Redesigning a minibinder for a luciferase-like domain

The target is a luciferase-like domain-containing protein from Candidatus Lokiarchaeota archaeon Loki_b32.

Target sequence: MSKIKFGVTINAAHEMQYQSNYDSIKKIAQECERLGYNSLWAMDHLMWGINNEGSVFEAWTLLSALAEETKSIKLGPLVACNSFRNPTLTAKIGSTFDVISKGRLIFGYGAGWKEEEYEAYGFPFRDPVTRVNRMGEGIPLIKKLWTEDITSFQGDFYEWLI

Starting minibinder: GNEITLNVFIDDDGDLRIIVNLSGDVRDDETIEIYKKAKEIMDDAVEEAEKEAPGESRPTLYLTAIALIMKGLREYMESQ

Co-folded model of the target and the binder:
Amino acid sequence: MSKIKFGVTINAAHEMQYQSNYDSIKKIAQECERLGYNSLWAMDHLMWGINNEGSVFEAWTLLSALAEETKSIKLGPLVACNSFRNPTLTAKIGSTFDVISKGRLIFGYGAGWKEEEYEAYGFPFRDPVTRVNRMGEGIPLIKKLWTEDITSFQGDFYEWLI
Amino acid sequence: GNEITLNVFIDDDGDLRIIVNLSGDVRDDETIEIYKKAKEIMDDAVEEAEKEAPGESRPTLYLTAIALIMKGLREYMESQ
Repeated sequence: MSKIKFGVTINAAHEMQYQSNYDSIKKIAQECERLGYNSLWAMDHLMWGINNEGSVFEAWTLLSALAEETKSIKLGPLVACNSFRNPTLTAKIGSTFDVISKGRLIFGYGAGWKEEEYEAYGFPFRDPVTRVNRMGEGIPLIKKLWTEDITSFQGDFYEWLI
Repeated sequence: GNEITLNVFIDDDGDLRIIVNLSGDVRDDETIEIYKKAKEIMDDAVEEAEKEAPGESRPTLYLTAIALIMKGLREYMESQ
């Protein structure tokens, strides 16, 4: 028989401006765990909702808080935006989160798409092909940093020198 | 591994919405049938949650929905 697992993407944005939005997200996370969902995912956005007025929490900070309020459910971004953090920083953030959560990290990764976030936060919004190529270099670099004792990496976009 | 992920949110009109995503190897017939059934269970759960939690806060509606969905999914998977 197939061993299909079920996960929930928690919309971290407060699209309806609810009071105490984090308290609601915390309750939802704990209930998902109690109900036997395998995973919780957060969207990696900096702005959300109509006219970008919706409340949204920074994904890694939210996930770290939820890791402390849960015990066993897997947690991670769906998907972490390659453009918002240098891939070497993302590797450090992810490994730190995995320690805090005692091995519960799950990890989705993407090129990014929401130009308004880039403009507001001061990120270059490159053409789609360049964004995909940058992600295509970032993924292997992150994987190497998590799995290997590398001392150098030199790509077209990213580098690691120790 | 294959995972069916529920994106549960309140849309701009205040309505509970659920989007189903399938990740992993989706080509086998069993996985496709589970995905189709999951969509039916979710549609039914959204309808029922709105009936069970009339006038309740959106977080309460969300909590009701995820509980109904998990119940339906367990029942279906156990019947396989």

All structures here are computed, so every effect on binding is a prediction rather than a measurement.

What does I66->L do in the binder's second helix? I66 packs against the target's E31, L35 and Y37, and its backbone hydrogen-bonds to Y37. Predicted binding is about the same, so the starting design remains the running best. Leucine keeps both interactions with Y37 but leaves E31 and L35, suggesting that either hydrophobic shape can serve here.

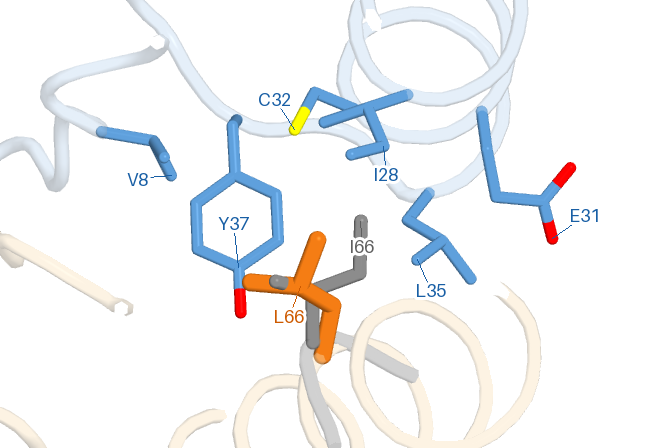
I66->L is shown near the target's E31, L35 and Y37, with the old side chain gray, the new one orange and target residues blue. Here and below, any dashes link polar atoms that lie close in one sampled model; the text follows the consensus of the predictions, so the two can differ.

How does R74->E fare, further along that helix? The binder's R74 hydrogen-bonds to the backbone of the target's L35. The prediction hardly moves, and the change is not kept. Glutamate only grazes L35, so the hydrogen bond appears dispensable.

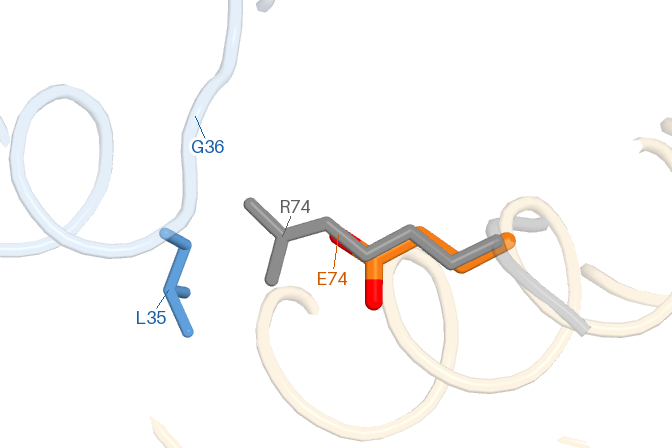
R74->E is shown beside the target's L35 and G36.

What happens with F9->Y + P59->E + I66->L? The binder's F9, on its first strand, brushes the target's N11 and E15. In the second helix, P59 rests on the target's S24, and I66 meets E31, L35 and Y37. This design is predicted to bind much more tightly and becomes the running best, with all three changes carried forward. E59 hydrogen-bonds to the target's S24 and forms a salt bridge with K27. L66 packs against the target's V8 and Y37, while Y9 just skims A13. The new charge pair is a plausible reason, especially as I66->L alone made little difference, but this step cannot assign the credit.

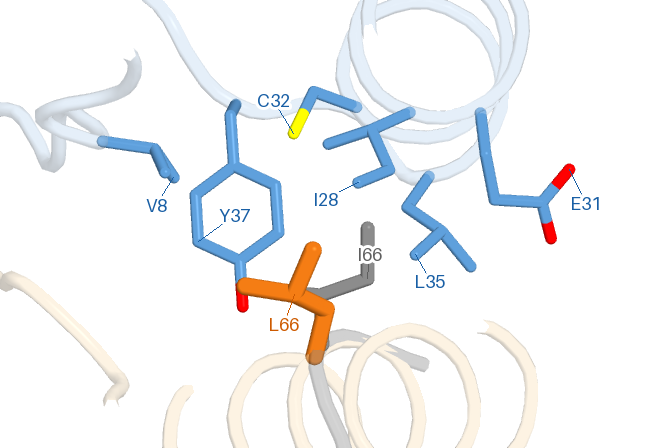
I66->L is shown among the target's V8, L35 and Y37.

What follows from E3->Q + L6->I + E59->K? On the binder's first strand, E3 packs against the target's K5, F6 and W41 and hydrogen-bonds to S39, W41 and the G7 backbone. L6 pairs with the backbone of the target's G7 and T9 and touches V8, while E59 engages S24 and K27. The trio comes out far behind in the prediction and is dropped. Q3 loses the target's F6 and the hydrogen bonds to G7 and W41, I6 loses V8, and K59 leaves its partners for Y18. Putting a positive charge near the target's K27 may be costly, though any of the changes could contribute.

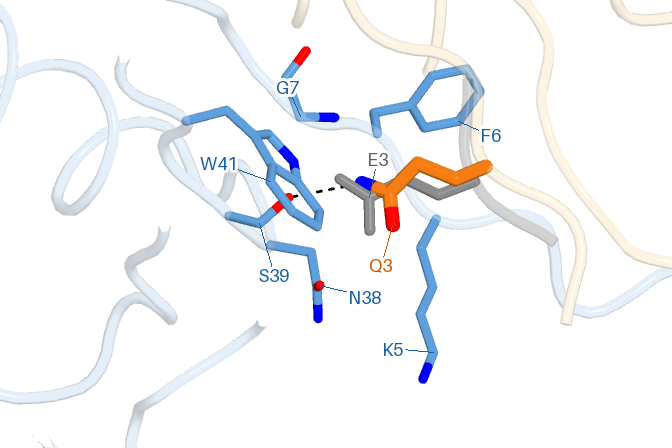
E3->Q is shown with the target's K5, F6, G7, S39 and W41.

What about S57->K, in the loop before the binder's second helix? S57 has no lasting contact with the target. The change is expected to hurt greatly, so serine stays. Lysine finds no steady partner either, but elsewhere the binder's E59 loses its hydrogen bond to the target's S24. Perhaps serine helps shape the start of the helix, though its own contacts offer no explanation.

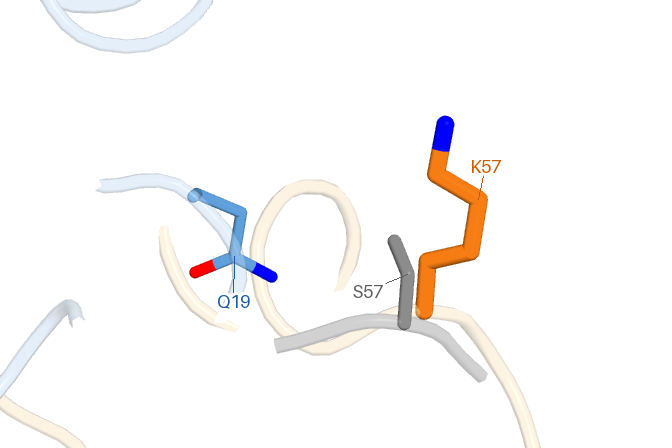
S57->K is shown near the target's Q19.

How does the binder's first strand respond to L6->T? L6 makes backbone hydrogen bonds with the target's G7 and T9 and packs against V8. Predicted binding is essentially unchanged, and the running best keeps leucine. Threonine preserves all these contacts, probably because it suits strands and the pairing relies on the main chain.

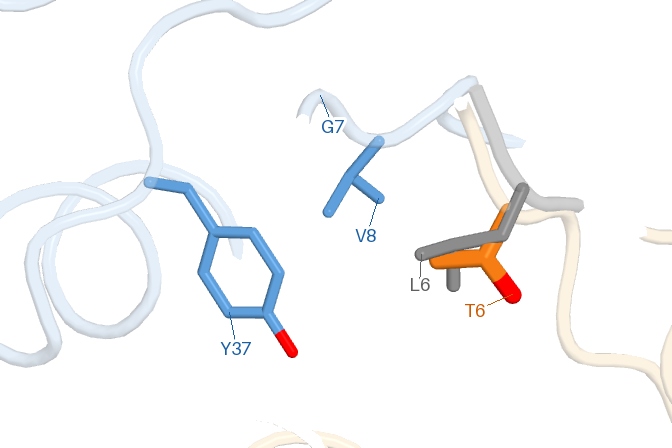
L6->T is shown beside the target's G7, V8 and Y37.

Where does I34->Y + S57->L + E59->L lead? I34, in the binder's first helix, touches the target's I4. S57 has no steady partner, and E59 bonds with the target's S24 and K27. The design is predicted to bind much more weakly and is set aside. Y34 still touches the target's I4, and L57 makes no lasting contact. L59 packs against the target's S24 and I28 but can form neither the side-chain hydrogen bond nor the salt bridge. That loss may matter, yet replacing S57 alone was already costly in the prediction, so the cause remains open.

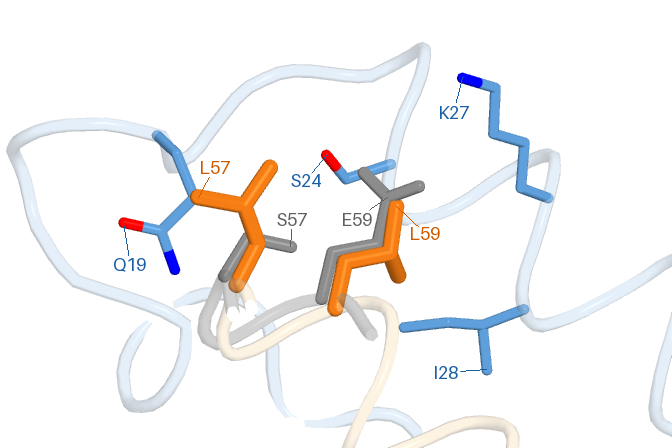
E59->L and S57->L are shown with the target's Q19, S24, K27 and I28.

What is the effect of Y9->N on the binder's first strand? Y9 only skims the target's A13. The two designs come out level in the prediction, and tyrosine is retained. Asparagine lightly brushes the target's A12 and E15. The ring seems to add little, which makes F9->Y a less likely source of the earlier gain.

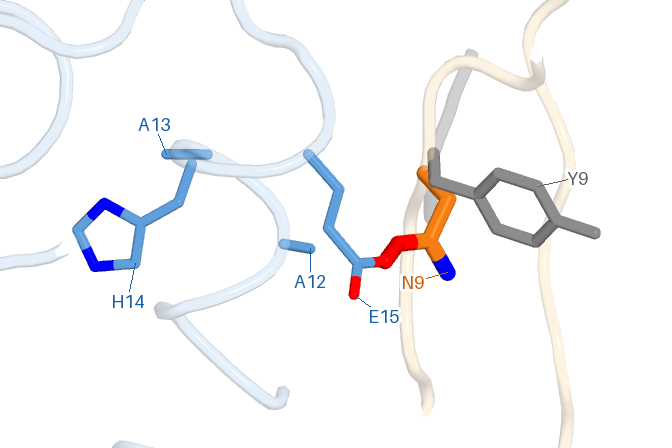
Y9->N is shown along the target's A12, A13, H14 and E15.

How does R74->F compare with the running best? The binder's R74 still hydrogen-bonds to the backbone of the target's L35. This change is expected to hurt and is not adopted. Phenylalanine makes no steady target contact. Since glutamate also gave up the hydrogen bond without a predicted penalty, the likelier problem is a hydrophobic ring at a position that suits polar side chains.

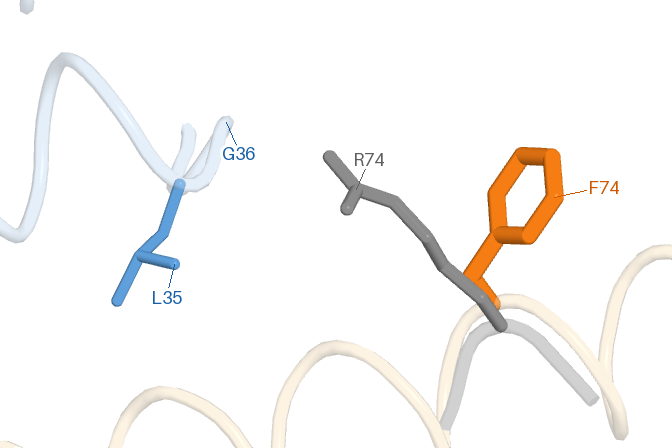
R74->F is shown beside the target's L35 and G36.

What comes of N2->I, at the start of the binder's first strand? N2 forms a backbone hydrogen bond with the target's K5. The variant is predicted to bind more tightly and takes over as the running best. Isoleucine keeps that bond, and no new contact clearly accounts for the gain. Its branched side chain favors strands and may steady the pairing.

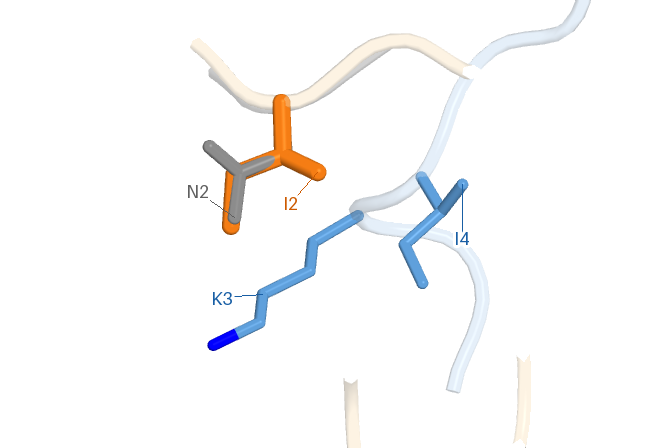
N2->I is shown next to the target's K3 and I4.

What does Y62->F do in the binder's second helix? Y62 packs against the target's I28. Removing its hydroxyl puts the design far behind in the prediction, and the change is discarded. F62 touches the target's Y18 as well as I28, while the binder's L6 and M42 lose the target's V8 and F6. The ring may settle differently without its hydroxyl, but the contacts do not clearly explain so large an effect.

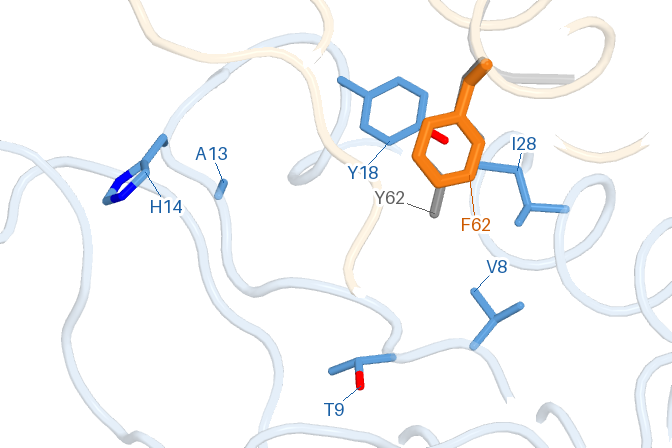
Y62->F is shown with the target's V8, H14, Y18 and I28.

And Y62->I at the same position? Again, the binder's Y62 starts out against the target's I28. Isoleucine comes out ahead in the prediction and joins the running best. It touches the same target residue, so a compact aliphatic side chain may simply fit there better than either ring.

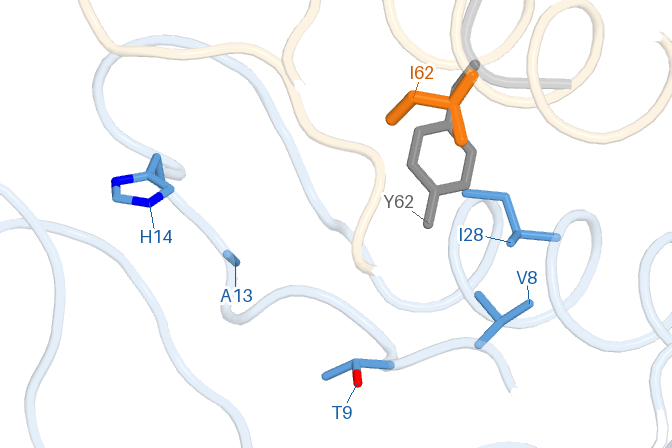
Y62->I is shown with the target's V8, H14 and I28.

What happens with E30->S in the binder's first helix? E30 has no steady target contact. The design is predicted to bind more weakly, so glutamate stays. Serine has no partner either, leaving the contacts uninformative. One possibility is that its lower helix propensity unsettles the binder.

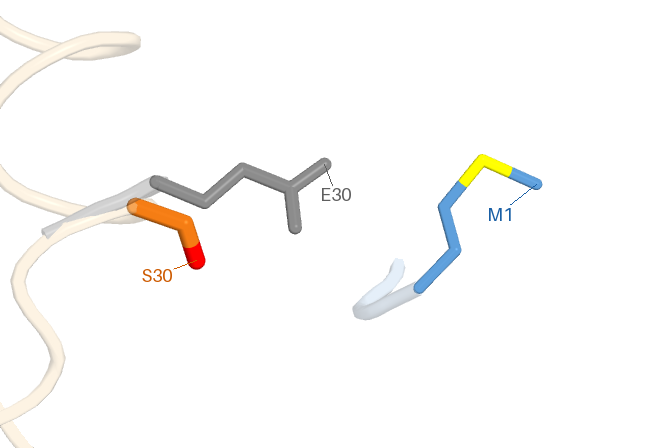
E30->S is shown near the target's M1.

How does E78->A fare near the end of the binder's second helix? E78 makes no lasting contact with the target. Predicted binding stays about where it was, and the change is not carried forward. Alanine is also out of contact, and both residues suit a helix, which may explain the tolerance.

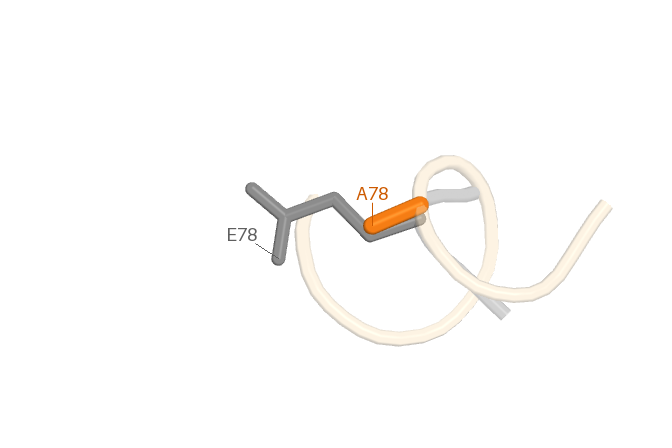
E78->A is shown with no target residue close enough to draw.

What does T5->L + L6->A + I10->M do to the binder's first strand? T5 touches the target's L78, L6 pairs with G7 and T9 and packs against V8, and I10 has no steady partner. The prediction is about even, and the running best stands. However, the binder now sits differently on the target, with none of the three new residues in steady contact. The tie therefore says little about whether the original arrangement tolerates these changes.

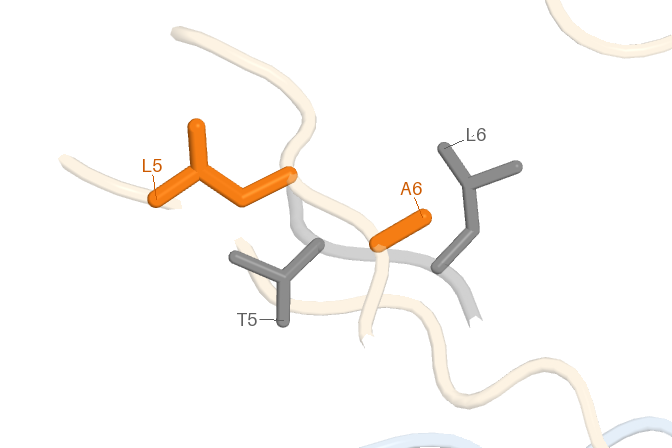
L6->A and T5->L are shown with the old binder laid onto the new pose and no target residue close enough to draw.

The best design overall carries N2->I + F9->Y + P59->E + Y62->I + I66->L. It is predicted to bind much more tightly than the starting design, with a confidently modeled interface.

Final sequence: GIEITLNVYIDDDGDLRIIVNLSGDVRDDETIEIYKKAKEIMDDAVEEAEKEAPGESRETLILTALALIMKGLREYMESQ

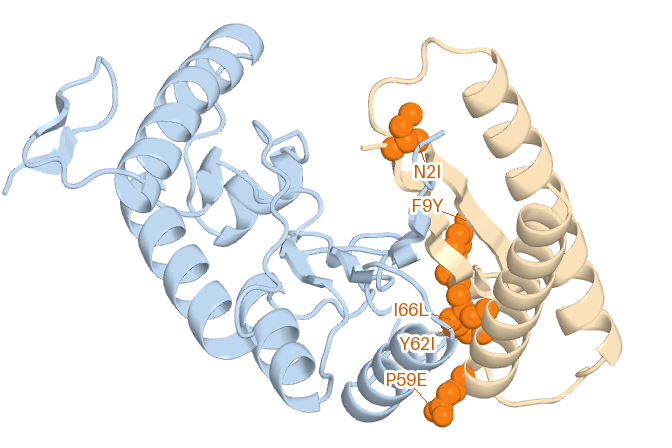
The final complex is shown with the target pale blue, the binder pale orange and the side chains that differ from the start as orange spheres.

For this target, the predictions favor a binder strand whose positions 2, 4 and 6 pair with the backbone of the target's K5, G7 and T9. Isoleucine suits binder position 2, where it also touches the target's I4 in the final model, and leucine or threonine serves at 6. The binder's E3 adds hydrogen bonds to the target's S39 and W41.

They also favor a hydrophobic helix face, with the binder's I62, L63, L66, A67, M70 and L73 covering the target's F6, V8, I28, L35 and Y37. Of these binder positions only 62 and 66 were varied, with isoleucine preferred at 62 and either leucine or isoleucine tolerated at 66. Glutamate at binder position 59 complements the target's S24 and K27, although its effect was never isolated. On the binder, the predictions argue against phenylalanine at 62 or 74 and against losing S57 or E30, even though neither of those two steadily touches the target.